The binder in this run, a 125-residue nanobody, covered a patch of helices, short strands and loops on a DUF5063 domain-containing protein from Cystobacterineae. That surface mixed aspartates and glutamates with aromatic rings, aliphatic side chains and a couple of arginines.

Target sequence: MTRKDILEAVKRFVGVLDEQSHIEDREGALRAALDRLALAYHFAAVPFDQTKHPDAPRADYWSLRECIAPLFPALGLYNEALHIVDKVGESELSIGDAIDDLTDIAMDLHSVLFRWENTSEEDALWHFRFGFETHWGLHLRSLQLYLHQRAF

Starting nanobody: QVQLVESGGGSVQAGGSLRLSCAASGSLSSFATLGWFRQAPGKEREGVAALYTVTGYAYYANSVKGRFTVSLDNAKNTVYLQMNSLKPEDTALYYCAASKIRSLGFPPLGYYAYWGQGTQVTVSA

A model of the two together, with the target as the first chain:
């Protein structure tokens, strides 16, 4: 994947969450968009950007959540294991929230799009990778398992 | 039946620092999310900082970003809020909260099932 392909993967995901989009199978489009985002991570390698850039503006969580929730009326809370890597067979349950997952991924990726337009491609790609490793990637992987079990 | 108890509140001049602590009767690492909230007189309770217990990823309200740091010490079973560069606007009752729901972006307050009784922070000009 090129840098253009990564940008397109981000825009495609954001487009699935656009309330004005006309998508017949929105959950199916979502599953495909999430797969492309996860693939794009492996191609977003950039050196650490030491340049000071302004922070990206952060979308209002509640406003974004309220726009997303009506697009996926069948999505909701789901079961998770709190500890995956350790405590095998003994992990406590936690609760995932599919609309929160979408909202958190979208907030992070809107910040990536802002940086792409207003700072640099390297700054945007660095935050794309860092966010996947530390925040929106966990939301994506948890959400993918939930969507898979819903579909099949 | 986890009880949360905040401490470390007090009075400080603007520009000063305080460190809040939240101790629990049960393991804090058994929750997905730990958060700090605050309520000023006449205002709604608002999110300040939150973290995922498994990854340590932290989320901050815009009004405190760069000044406040949330952390979890698993060995001491304590979540901290380090507050630097305090402003009069930070004056509030500060609450520790815990949730089984994995959500950081300050979702509905009902997502947090466990709350402390709060510790007062007063910042004078």

All structures were computed, and each mutation's effect was judged from the predicted interface rather than measured. Residues are numbered sequentially along each chain, not by an antibody scheme. Every mutation was made in the nanobody, on the running best, which at first was the starting design.

## Trial 1

V54Q, Y59F and K100Y together were predicted to be harmful and were dropped. In CDR3, K100 had formed a salt bridge with target E92; tyrosine kept only the backbone hydrogen bond to target I95. In CDR2, F59 still touched target R58 but lost M107, while Q54 lay against target L82 as valine had. The lost charge pair was a plausible cause, though no mutation was isolated.

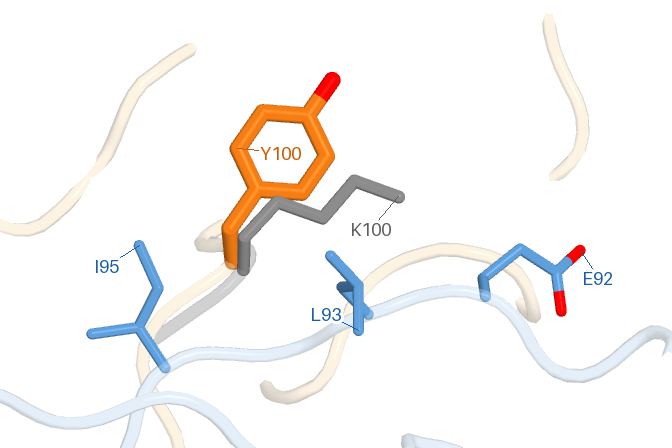
K100Y near target E92, L93 and I95, with the old side chain gray, the new one orange and target residues blue. Throughout, dashed lines are the polar contacts of just the one model drawn; the description keeps to bonds found in a majority of the models.

## Trial 2

The combination of S30F, Y59Q and Y111G was predicted to be neutral, leaving the running best unchanged. F30 in CDR1 settled against target E92, and Q59 replaced packing against target R58 and M107 with a hydrogen bond to R58. Glycine at CDR3 position 111 gave up the tyrosine's hydrogen bonds to target R65 and D97. Either gains offset losses, or these contacts mattered little.

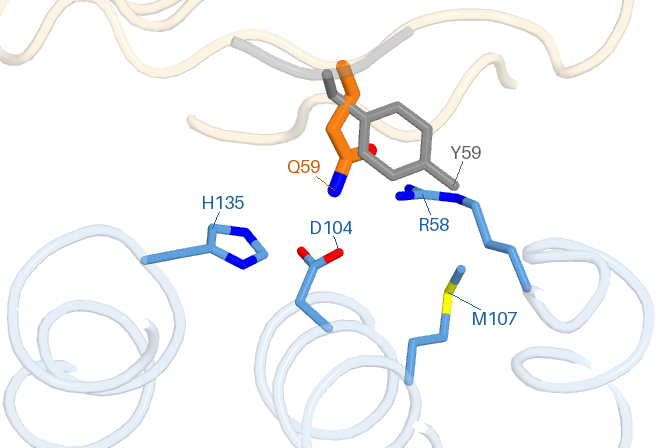
Y59Q with target R58, D104, M107 and H135.

## Trial 3

Y111N alone was predicted to be harmless, but was not kept. Asparagine made no consistent contact where tyrosine had reached target R65 and D97. Elsewhere, binder Y57 exchanged its packing against target T134 for a hydrogen bond to H135. The tyrosine at 111 therefore looked dispensable, despite its well-placed polar contacts.

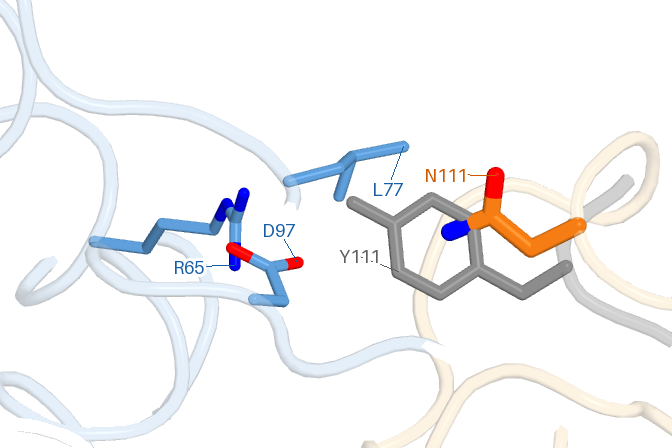
Y111N beside target R65, L77 and D97.

## Trial 4

With T53I and Y111G, the modelled interface deteriorated sharply, and the pair was discarded. G111 again lost target R65 and D97, while CDR2 position 53 only grazed target L82 before and after. The contacts did not explain so large a drop. Since Y111 had twice been removed without predicted harm, suspicion fell on T53I, perhaps through the shape of CDR2, but it was never tried alone.

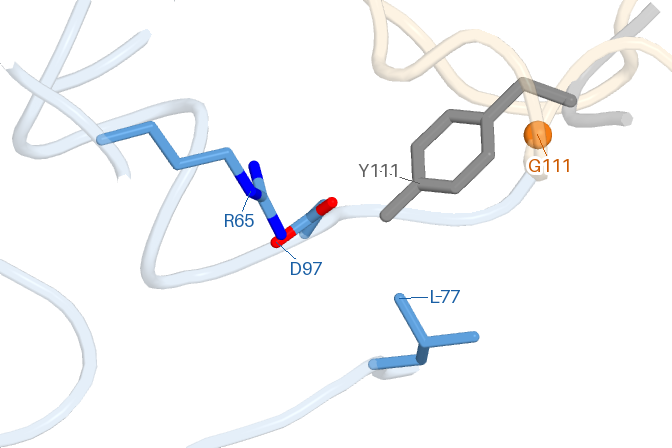
Y111G beside target R65, L77 and D97.

## Trial 5

Y57R was predicted to be highly damaging and was rejected. The CDR2 tyrosine had rested against target T134 and H135. Arginine stayed on T134 and hydrogen-bonded to its backbone, but left H135. Binder Y59 and Y60 also lost their contacts with target R58, as did binder Y52 with target H139. A flat ring apparently seated this loop better than a flexible, charged chain.

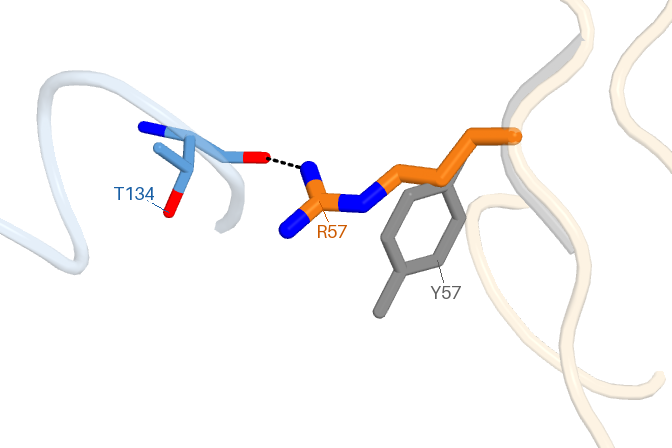
Y57R at target T134, with the old binder laid onto the new pose.

## Trial 6

Y57E with P108A was predicted to be strongly deleterious, so neither was retained. Glutamate hydrogen-bonded to target H135 but no longer covered T134, and binder Y59 and Y60 again let go of target R58. In CDR3, alanine scarcely reached target W62, against which proline had packed. The result fitted a preference for a ring at 57, although the alanine may have contributed.

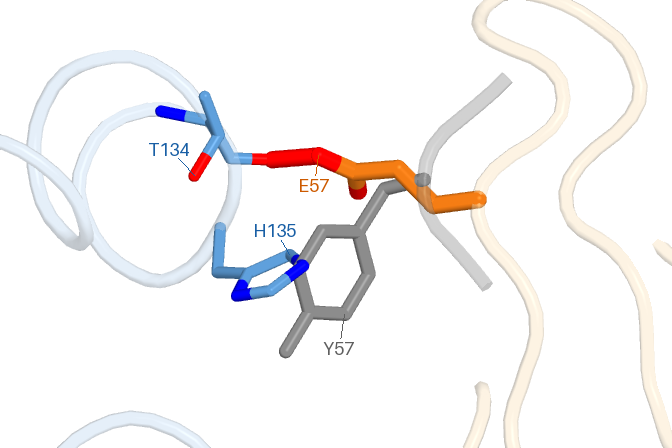
Y57E with target T134 and H135.

## Trial 7

After Y59W, S103R and G105Y, the modelled interface deteriorated badly, and the starting design stayed. The CDR3 changes looked attractive locally: R103 turned serine's hydrogen bond with target D100 into a salt bridge, and Y105 reached target D104, M107, D108 and H135. In CDR2, however, W59 made no stable contact, and binder Y57 lost target T134 and H135. The bulkier CDR3 may have crowded out its neighbouring loop.

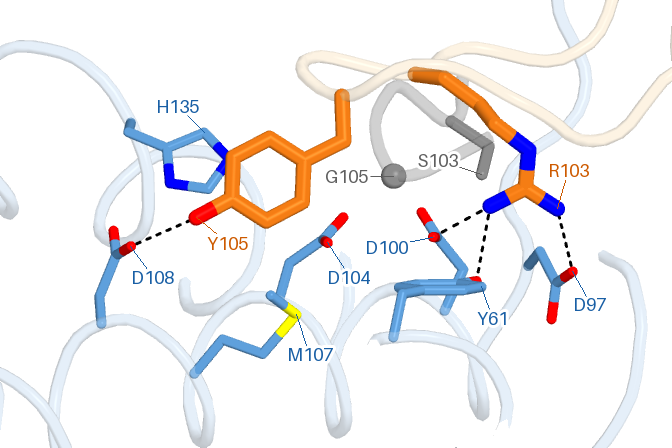
S103R and G105Y among target Y61, D100, D104, M107, D108 and H135.

## Trial 8

G105S was predicted to be beneficial, and this variant became the running best. Glycine had hardly touched target Y61 and D104, both in helices. Serine packed against the Y61 ring and hydrogen-bonded to D104. Its small hydroxyl side chain seemed long enough to engage the aspartate without displacing anything nearby.

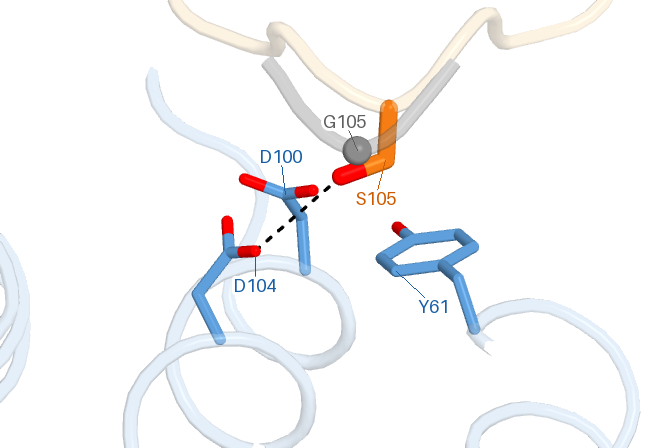
G105S with target Y61, D100 and D104.

## Trial 9

S29I, R102Y and P108I were jointly predicted to be very harmful and were set aside. R102 in CDR3 had formed salt bridges with target E80 and D101 and hydrogen bonds with Y78 and H139. Tyrosine lost these, although it lay against target L138 and H139 and kept the backbone bond to I95. I29 preserved a backbone bond to target H83, and I108 still met target W62, leaving the missing arginine as the likeliest cause.

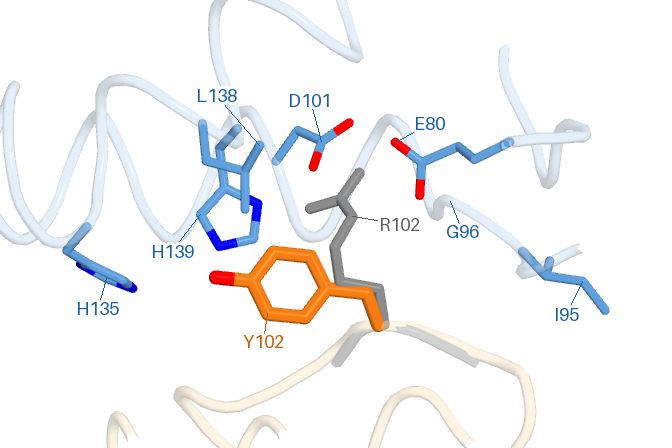
R102Y among target E80, I95, D101, L138 and H139.

## Trial 10

On its own, S103L was predicted to be severely damaging, so serine stayed. Its hydrogen bond to target D100 disappeared, and leucine made only glancing contact there. Binder Y59 and Y60 also came away from target R58. A larger, nonpolar group beside a carboxylate was probably a poor substitute for a compact hydrogen-bond donor.

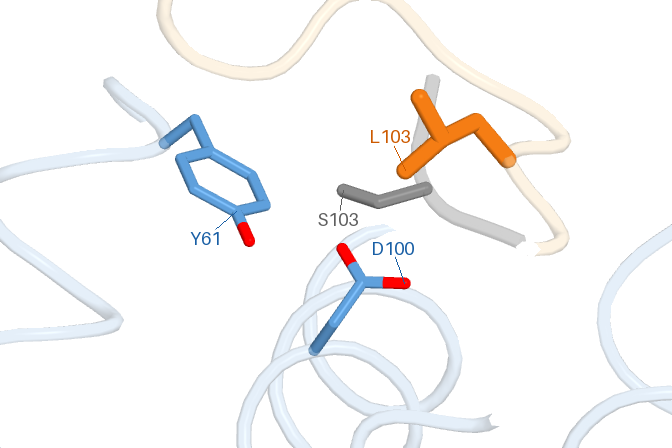
S103L near target Y61 and D100.

## Trial 11

The modelled interface deteriorated greatly with Y52D, V54K and Y57D, which were not carried forward. The original CDR2 residues had contacted target H139, L82, T134 and H135. The variant could not be placed reliably on the target, so its contacts were unknown. Putting charges across this largely aromatic and hydrophobic face may have made it too costly to bury.

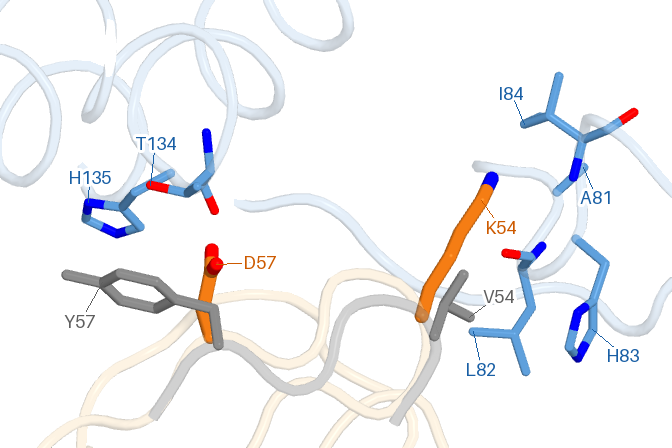
Y57D and V54K near target L82, H83, T134 and H135, with the variant laid onto the earlier design's pose.

## Trial 12

S29N plus F106L was predicted to be deleterious and was dropped. N29 in CDR1 retained the backbone hydrogen bond to target H83, while L106 in CDR3 lost what little contact phenylalanine had with target W62. The clearer losses were indirect: binder S103 no longer bonded to target D100, and binder S105 left target Y61. F106 may have supported the loop's shape, but the pairing left that unresolved.

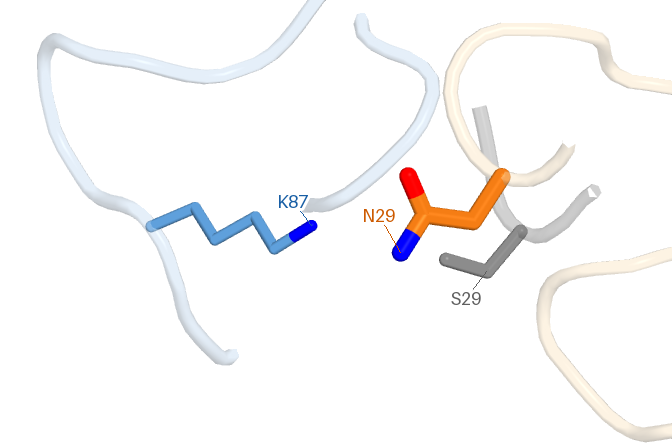
S29N with target K87.

## Trial 13

R102D was predicted to be strongly harmful, and arginine was retained. The backbone bond to target I95 survived, but the side chain's salt bridges and hydrogen bonds vanished. Aspartate instead sat close to target E80, D100 and D101, all negative like itself. This single change was the cleanest evidence that the acidic site favored a long, positive side chain.

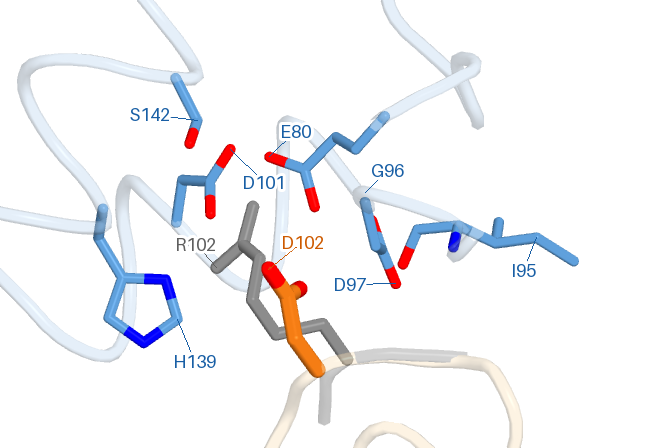
R102D among target E80, I95, D97, D101, H139 and S142.

## Trial 14

By itself, P108I was predicted to be tolerated, and the running best did not change. Isoleucine kept the contact with target W62 and extended it to Y61, while binder S103 and Y52 lost hydrogen bonds to target D100 and H139, respectively. These effects may have cancelled. The result also made P108I an unlikely main culprit in trial 9.

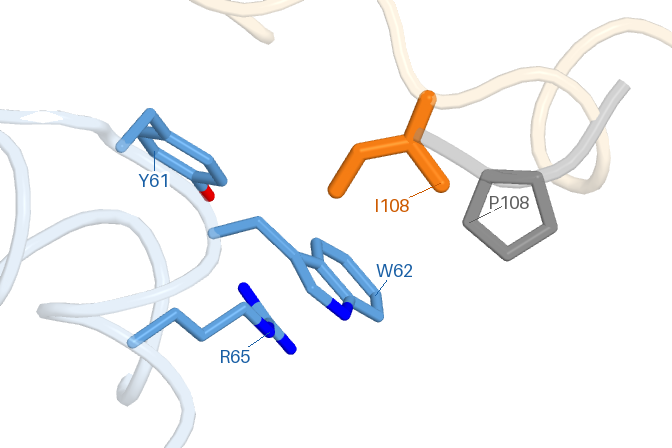
P108I beside target Y61, W62 and R65.

## Trial 15

With Y57F, Y59Q and I101F, the modelled interface improved, and all three joined G105S in the running best. F57 kept target T134 and H135 and added F130. Q59 shifted from target R58 and M107 to a hydrogen bond with H135. In CDR3, F101 covered target L77 as well as I95. Better hydrophobic coverage may have outweighed the loss of hydrogen bonds from framework Y60 and N62 to target R58, but no single mutation could be credited.

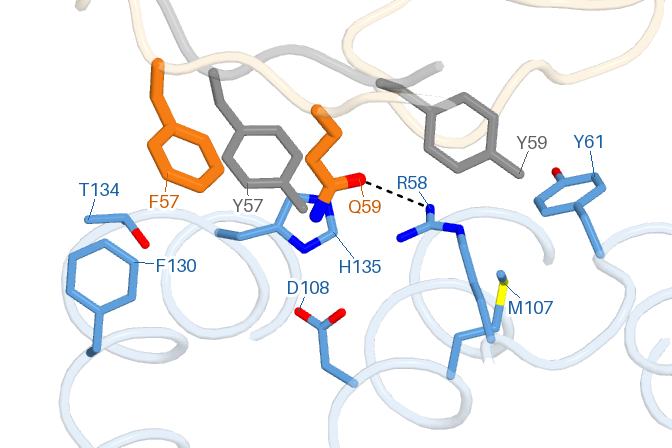
Y57F and Y59Q with target R58, M107, F130, T134 and H135.

## Trial 16

P107Y and P108I together were predicted to be advantageous and entered the running best. P107 had only brushed target Y61 and W62. Tyrosine packed against both rings and made a backbone hydrogen bond to W62, with I108 covering the same pair. Binder Y52 and S105 lost their bonds to target H139 and D104. As P108I had been neutral in an earlier background, the gain probably came from Y107 or from the combination.

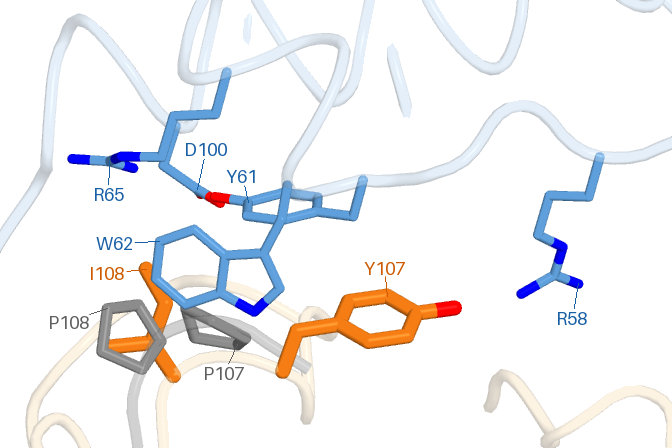
P107Y and P108I near target R58, Y61, W62, R65 and D100.

## Trial 17

R102V with S105I was predicted to be highly deleterious and was discarded. No dependable binding orientation emerged, so new contacts could not be read. Valine could not have replaced arginine's salt bridges to target E80 and D101, and isoleucine added bulk where serine had met target Y61. Earlier results at 102 made the arginine's loss a sufficient explanation, without clearing S105I.

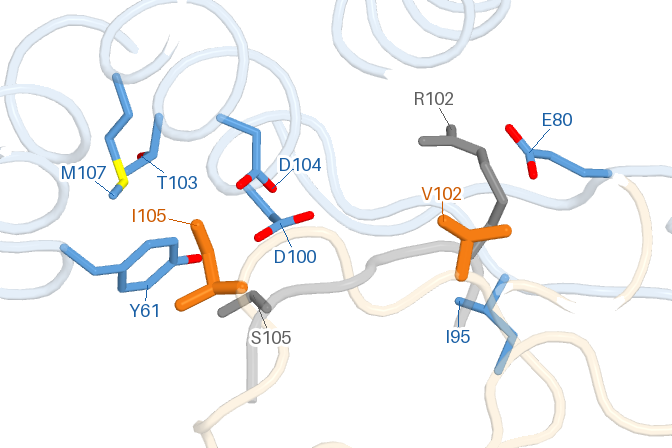
R102V and S105I near target Y61, E80, I95, D100 and D104, with the variant laid onto the earlier design's pose.

## Trial 18

S29G was predicted to be neutral and was not adopted. Serine and glycine alike only skimmed target L82 and H83. In this design, the CDR1 position apparently lay too near the rim for its small side chain to matter.

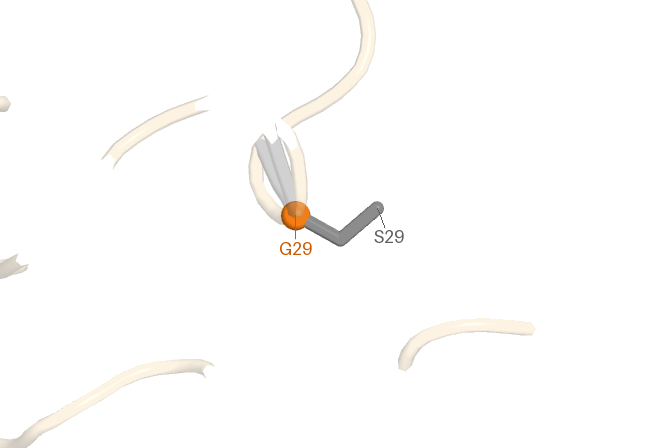
S29G, with no target residue close enough to be drawn.

## What the predictions favored

The overall best was the design from trial 16, carrying Y57F, Y59Q, I101F, G105S, P107Y and P108I. Its interface was confidently modelled and predicted to be far better than that of the start.

Final nanobody: QVQLVESGGGSVQAGGSLRLSCAASGSLSSFATLGWFRQAPGKEREGVAALYTVTGFAQYANSVKGRFTVSLDNAKNTVYLQMNSLKPEDTALYYCAASKFRSLSFYILGYYAYWGQGTQVTVSA

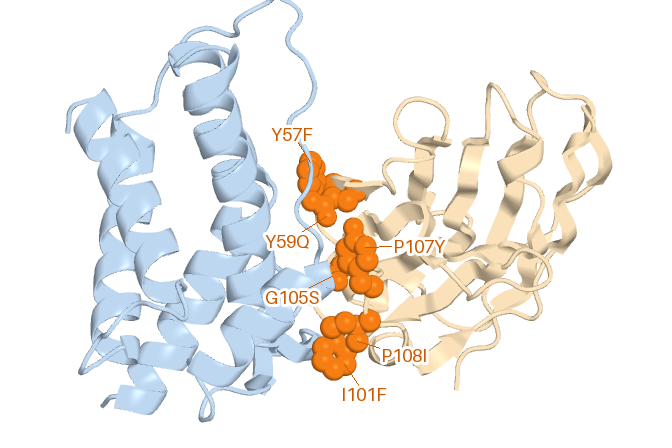
The whole final complex, with the target pale blue, the binder pale orange and side chains that differ from the start as orange spheres.

The predictions favored a CDR3 anchored by R102, paired with target E80 and D101, alongside backbone hydrogen bonds from binder positions 100 and 102 to target I95. Small hydroxyl side chains suited binder positions 103 and 105, next to target D100, D104 and Y61. Around that polar centre, aromatic or hydrophobic residues did well in combination: F101 on target L77 and I95, and Y107 and I108 on target Y61 and W62. In CDR2, the favored arrangement was a ring at 57 against target F130, T134 and H135, with Q59 bonding to that histidine. Binder positions 29 and 111 appeared more forgiving.

The predictions argued against replacing R102, putting bulky residues at 103, or introducing charge at 57 and across the neighbouring CDR2 face. They also disfavored added bulk that gained contacts for CDR3 while CDR2 lost its hold on the target.